Student: A methionine near the end of a helix meets both main helices of this minibinder. It belongs to the target, a Pseudomonas chemotaxis protein.

Target sequence: MTISGAALKAASASKSENSDIEDSGLPENIQSILKMIRAIKKKIAEVMAKLQAIMTNRSLSPEQARTQSMALQAEVAGLNASLTSANNSLNKALQESGASSESIVKAASLAMK

Starting binder: DEKVKKIVKLIIMQIKAQRKRLRDQKDSIIFAFFDSIEDDDDDEEEKEGYIEFIEEINENLDKQFKRQKKEDIKQIKELIKKQ

Here is the predicted structure of the unmutated complex.
Amino acid sequence: MTISGAALKAASASKSENSDIEDSGLPENIQSILKMIRAIKKKIAEVMAKLQAIMTNRSLSPEQARTQSMALQAEVAGLNASLTSANNSLNKALQESGASSESIVKAASLAMK
Amino acid sequence: DEKVKKIVKLIIMQIKAQRKRLRDQKDSIIFAFFDSIEDDDDDEEEKEGYIEFIEEINENLDKQFKRQKKEDIKQIKELIKKQ
């Protein structure tokens, strides 16, 4: 029984978006921090998309748009603060783990995605 | 310590990349707004109200992202001093 190239490609396409972190070989605490960073960045992108929808919604008056956007701007600020905390945690975890230069570069590359 | 400096440098690069990503997304939102207002039949006074709102948001987000970048870099560097 042989596995076809199409089956291998389909299996790769079904991997979770965090499979690169899970397959990294990094310590579990560092993997957890990297996943948190991605979740925060994804949420920031989602809130920015909501802001765009408000800014281009011509059914809203400028005053209504301003009021609705203020909550989203505050949410972005809070999420950016959470990202700051996650970056501090990553820095501390990398230093405490005694990670090799290769592991440090790998963690940073994953954090940038 | 050379490893500590490497870690800090790489995390600072991540902070700068995220700041650029946020700025690019904001600029895309601003372009989408101005594209939408050019296709609108609203009178010029109503359009001016939307433009003032958009310019306020653009300025507020620029200030927020710049302040956050500075704070992020400051906090990462402070962790070196605590070691």

Tutor: Structures here are computed, as is every verdict on whether binding rises, falls or holds. Swapped residues are the binder's, their partners the target's. The baseline is the best design so far.

Student: Round one is Q64V, in helix 2, where Gln64 hydrogen-bonds to the backbone of Gln73 and Ala77. Stronger or weaker?

Tutor: Much weaker, by prediction. Valine touches Ala77 and Asn80 without those bonds. Its branched shape may suit this helical position poorly.

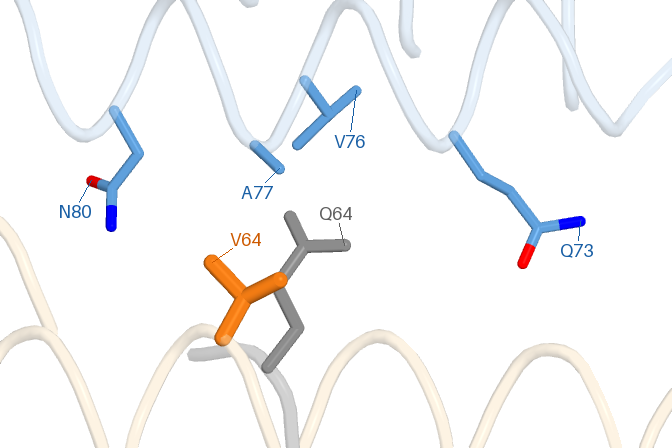
Q64V near target Gln73, Ala77 and Asn80, with the old side chain gray, the new orange and the target blue. The close-ups each come from a single predicted structure, whose polar contacts are dashed; the text goes by what most predictions agree on, which may be fewer bonds.

Student: I29M changes a helix 1 residue resting on Met48, Gln52 and Met55. True or false: it binds less tightly?

Tutor: False; predicted binding tightens, making this the baseline. Methionine trades Met48 for Leu51, probably because its longer, flexible chain reaches further.

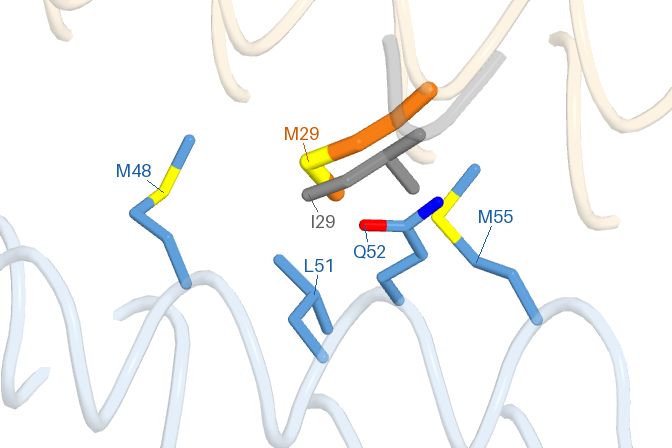
I29M among target Met48, Leu51, Gln52 and Met55.

Student: Next, S28I+Y50R+Q68N+D72Y. Ser28 in helix 1 has no steady partner. In helix 2, Tyr50 contacts Arg58, Leu60 and Pro62, while Gln68 and Asp72 hydrogen-bond to Thr84. True or false: binding strengthens?

Tutor: True, as modelled, and all four stay. Ile28 grazes Gln52, Arg50 bonds to the Met55 and Leu60 backbone, and Asn68 meets Thr84. Tyr72 covers Thr84 and bonds to Asn87. No single swap can take the credit.

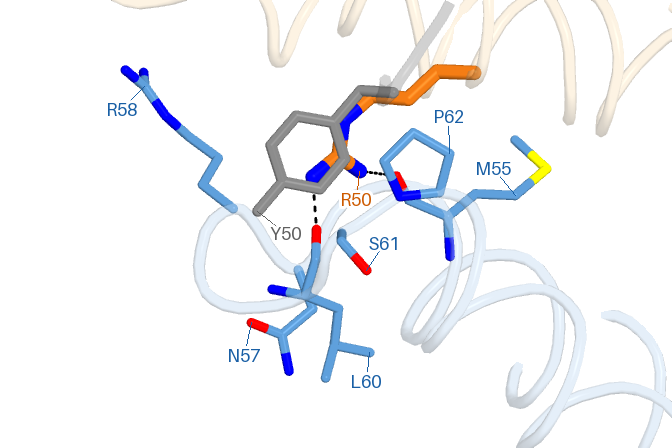
Y50R beside target Met55, Leu60 and Pro62.

Student: In Q14R+Q18Y+R21S+I54F, helix 1's Gln14 bonds to Asn91, Gln18 bonds to Asn80 and Thr84, and Arg21 lies against Lys41. Helix 2's Ile54 touches Met55. Likely harmful?

Tutor: Yes, predicted binding falls. Arg14 bonds to Asn88, but Tyr18 has no steady partner, and Ser21 and Phe54 make only glancing contact. Losing Gln18's bonds may contribute.

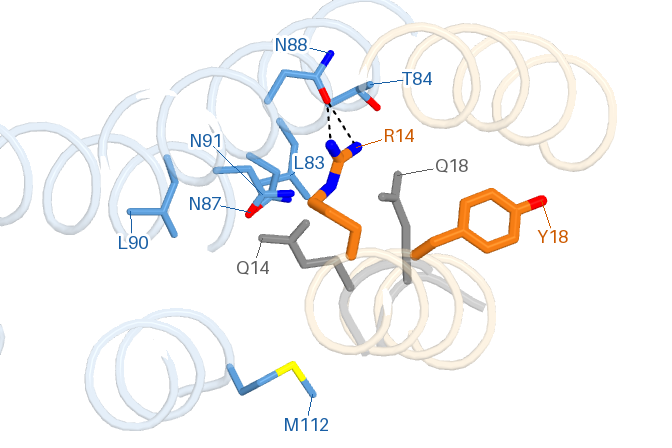
Q14R and Q18Y near target Thr84, Asn87, Asn88 and Asn91.

Student: K3E+F53L alters Lys3, against Ile104 at the start of helix 1, and helix 2's Phe53, against Met55, Ala65, Arg66 and Ser69. Stronger or weaker?

Tutor: Computed to be stronger, so both join the baseline. Glu3 keeps Ile104, and Leu53 loses only Ser69. Leucine may fit more comfortably, or the charge reversal may help.

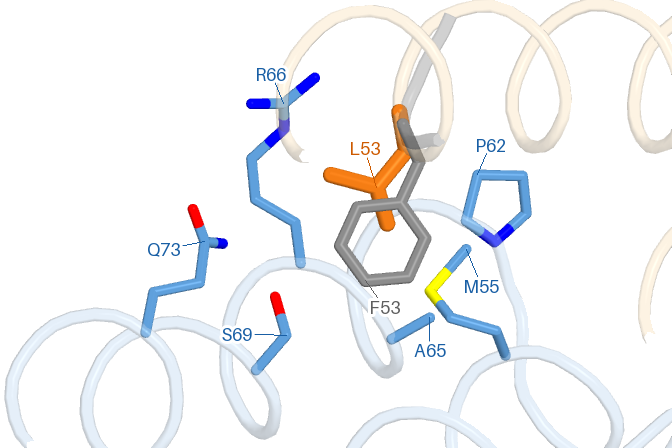
F53L beside target Met55, Ala65, Arg66 and Ser69.

Student: Helix 2's Glu71 only brushes Thr84 and Asn88. True or false: E71R binds less tightly?

Tutor: False; predicted binding is roughly equal, and the baseline stands. Arginine bonds to Ser85 and the Ala81 backbone, but exposed hydrogen bonds may gain little over water.

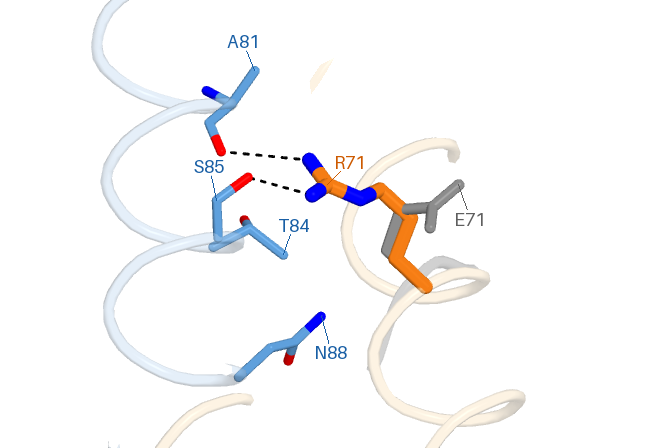
E71R near target Ala81, Thr84 and Ser85.

Student: With R50E+E56D, in helix 2, Arg50 currently bonds to the backbone of Met55, Asn57 and Leu60, and Glu56 forms a salt bridge with Arg66. True or false: binding improves?

Tutor: False; it is predicted to weaken. Both interactions disappear. Glutamate cannot donate hydrogen bonds to backbone carbonyls, and aspartate seems too short for the bridge. Either could matter.

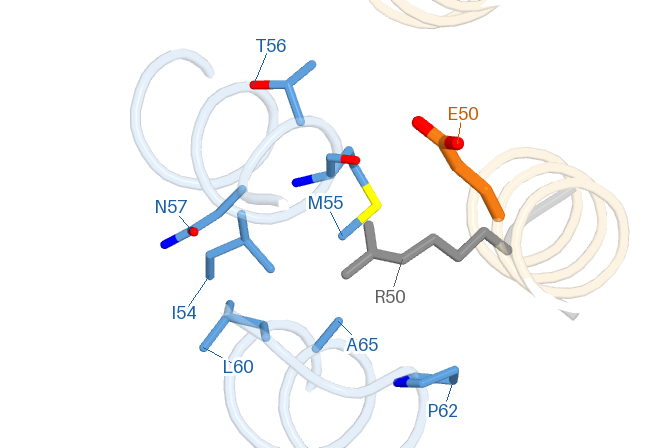
R50E near target Met55, Asn57 and Leu60.

Student: Asp39, in the binder's loop, skims Arg58. Is D39S harmful?

Tutor: No, it is expected to be neutral. Ser39 bonds to Arg58 through its own backbone, so the acid looks dispensable.

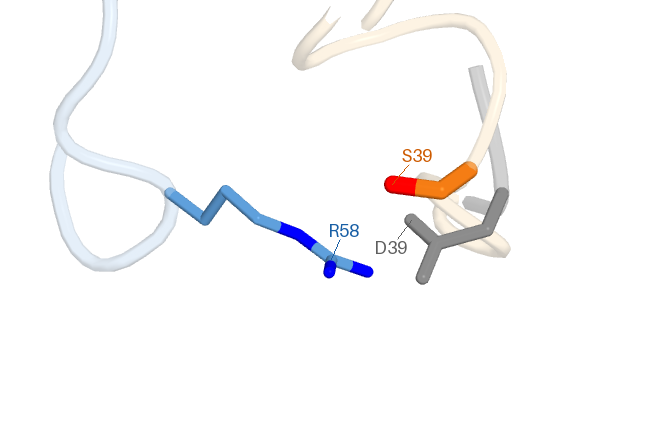
D39S beside target Arg58.

Student: Helix 1's Met13 leans on Met112. Is M13L stronger or weaker?

Tutor: Neither, in the prediction. Leucine hardly reaches Met112, suggesting that contact contributes little.

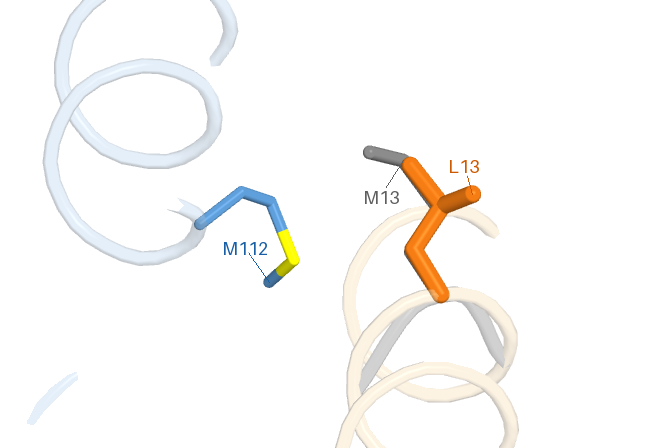
M13L beside target Met112.

Student: Met29 now sits against Leu51 and Gln52. True or false: M29E binds less tightly?

Tutor: True, predicted binding drops. Glutamate merely grazes Met48 and Met55; this greasy patch presumably cannot compensate for stripping water from a charge.

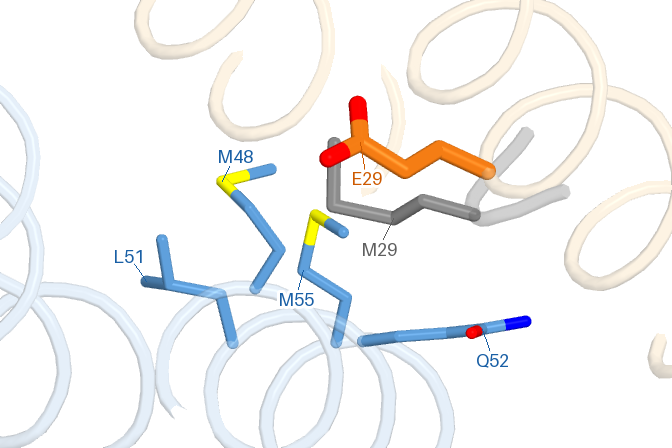
M29E among target Met48, Leu51, Gln52 and Met55.

Student: D40G+E71R changes loop residue Asp40, touching Arg58, and Glu71, near Thr84. True or false: binding strengthens?

Tutor: False; modelled binding is essentially unchanged. Glycine loses Arg58, while Arg71 again bonds to Ala81 and Ser85. This loop acid also seems optional.

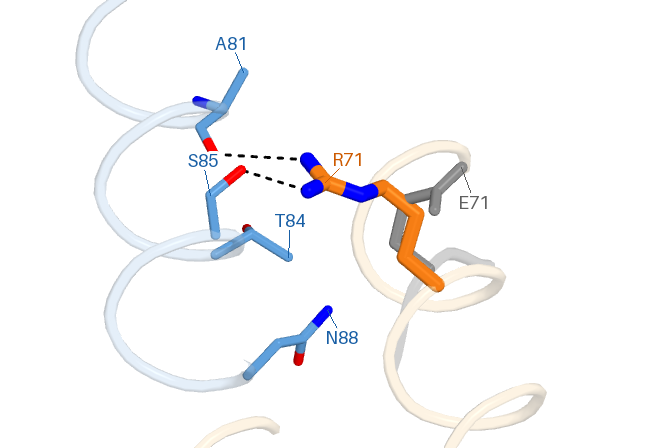
E71R near target Ala81, Ser85 and Asn88.

Student: R50T replaces the arginine with three backbone partners and a contact with Pro62. Harmful?

Tutor: No, likely neutral by prediction, although threonine scarcely touches Met55 and Pro62. Those bonds appear expendable, so the earlier decline may reflect Glu50's charge or the lost salt bridge.

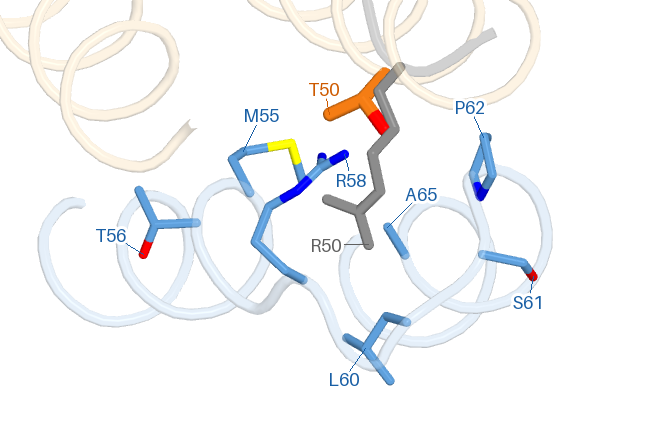
R50T near target Met55, Leu60 and Pro62.

Student: Ser36, late in helix 1, touches Thr56. Is S36Q stronger or weaker?

Tutor: About on par, as computed. Glutamine adds hydrogen bonds to Thr56 and Arg58, perhaps too exposed to count.

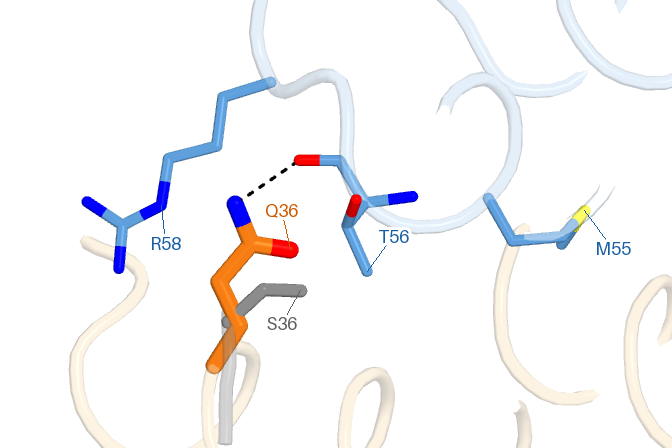
S36Q beside target Thr56 and Arg58.

Student: Consider Q18I+R50A+Y72F+Q75H. Gln18 bonds to Asn80 and Thr84, Arg50 to the backbone around Asn57, Tyr72 to Asn87, and helix 2's Gln75 to Asn88 and Asn91. True or false: it binds less tightly?

Tutor: True, far less by prediction. The binder cannot be placed reliably, so its new contacts are unknown. Removing so many hydrogen-bonding groups together is a plausible cause.

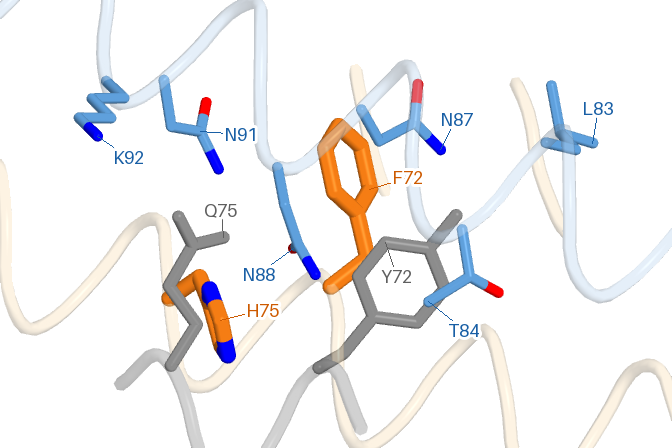
Y72F and Q75H near target Asn87, Asn88 and Asn91.

Student: Q18R+D39K+R50W+Q64S revisits Gln18 and Arg50, with those same bonds, plus Asp39 by Arg58 and Gln64, now simply touching Ala77. True or false: binding improves?

Tutor: False; predicted binding is far weaker. Trp50 spreads from Met55 to Ala65 and Ser64 keeps Ala77, but Lys39 lacks a partner and Arg18 retains only Leu83. Gln18's lost bonds are again one suspect.

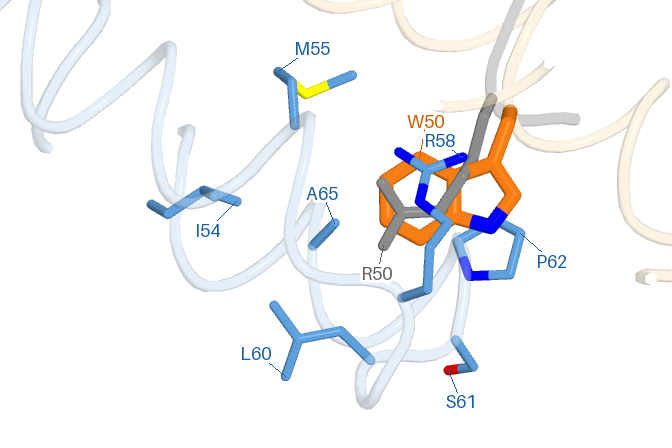
R50W near target Met55, Arg58, Pro62 and Ala65.

Student: Helix 2's Ile57 nestles against Leu51, Met55 and Gln73. Is I57S harmful?

Tutor: Yes, the model expects weaker binding. Serine just brushes Gln73, probably leaving the hydrophobic patch uncovered.

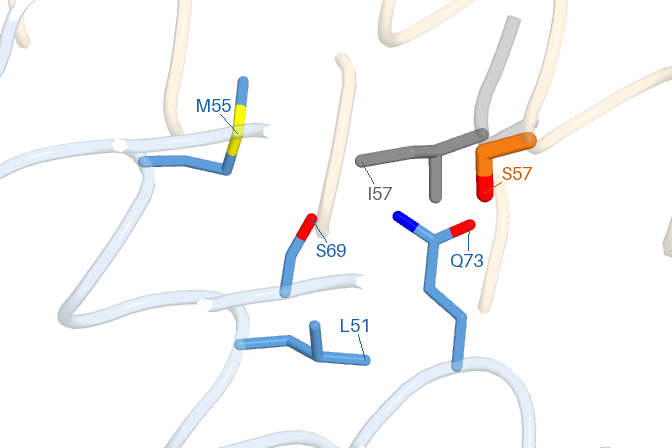
I57S near target Leu51, Met55 and Gln73.

Student: Q64A shortens the glutamine lying on Ala77. Stronger or weaker?

Tutor: Neither, by prediction, though alanine hardly meets Ala77. Glutamine seems unnecessary in this baseline, which points to shape as valine's problem in the starting design.

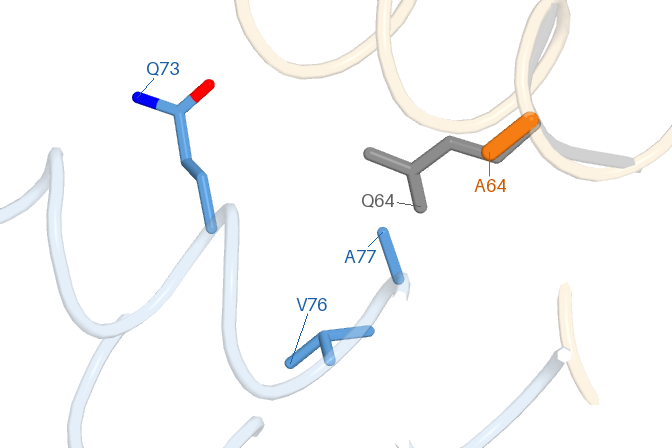
Q64A near target Gln73, Val76 and Ala77.

Student: I54L+Q64A changes binder Ile54, on Met55, and Gln64, on Ala77. True or false: it binds less tightly?

Tutor: False; computed binding is roughly equal. Ala64 again skims Ala77 and leucine keeps Met55, so either aliphatic side chain apparently serves at 54.

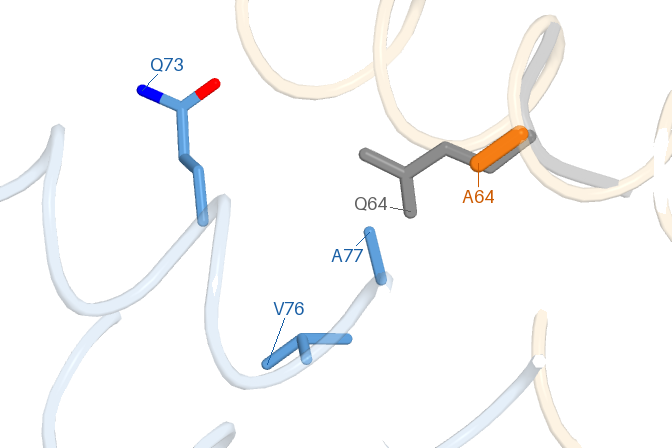
Q64A beside target Val76 and Ala77.

Student: M29L+Y72R replaces Met29, on Leu51 and Gln52, and Tyr72, on Thr84 and Asn87. True or false: binding strengthens?

Tutor: False; predicted binding falls sharply. Leu29 touches Met48 and Leu51, while Arg72 only skims Thr84 and nearby asparagines. Losing the ring may be costly, but leucine could share the blame.

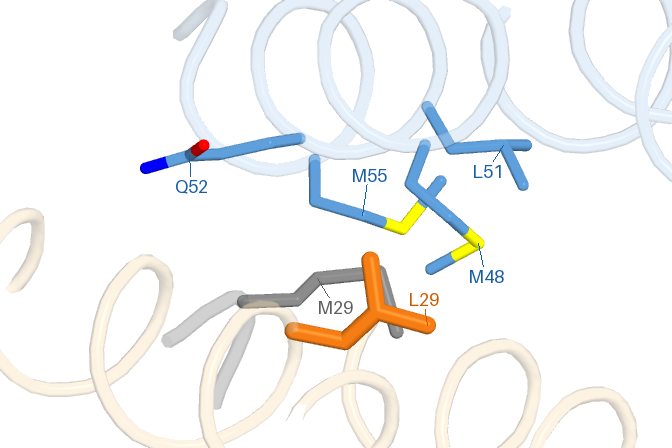
M29L among target Met48, Leu51 and Gln52.

Student: Which design comes out best?

Tutor: The round five baseline, carrying K3E+S28I+I29M+Y50R+F53L+Q68N+D72Y. It is predicted to bind far better than the start, with a confidently modelled interface.

Final binder: DEEVKKIVKLIIMQIKAQRKRLRDQKDIMIFAFFDSIEDDDDDEEEKEGRIELIEEINENLDKQFKRNKKEYIKQIKELIKKQ

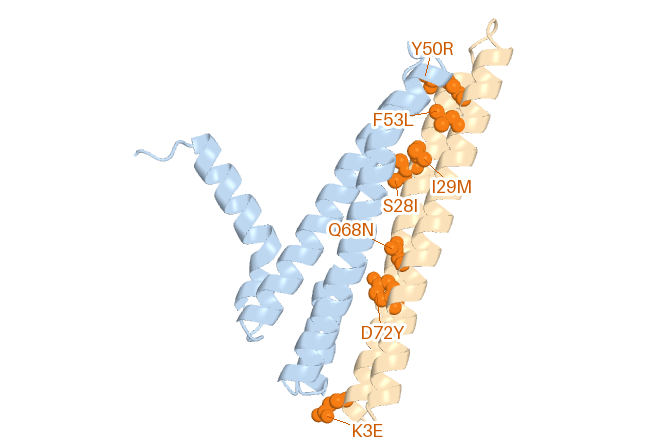
The final complex, with the target pale blue, the binder pale orange and side chains changed from the start as orange spheres.

Student: What does this target want?

Tutor: The predictions favor hydrophobic cover around target Leu51 and Met55: methionine at binder position 29, isoleucine at 57, and aliphatic residues at 53 and 54. Along the target's polar stretch from Asn80 to Asn91, they favor keeping binder Gln14, Gln18, Tyr72 and Gln75, plus Glu56 opposite target Arg66, though these were only changed in groups.

They disfavor glutamate at binder position 29, serine at 57 and valine at 64. Extra hydrogen bonds from positions 36 and 71 bring no predicted gain.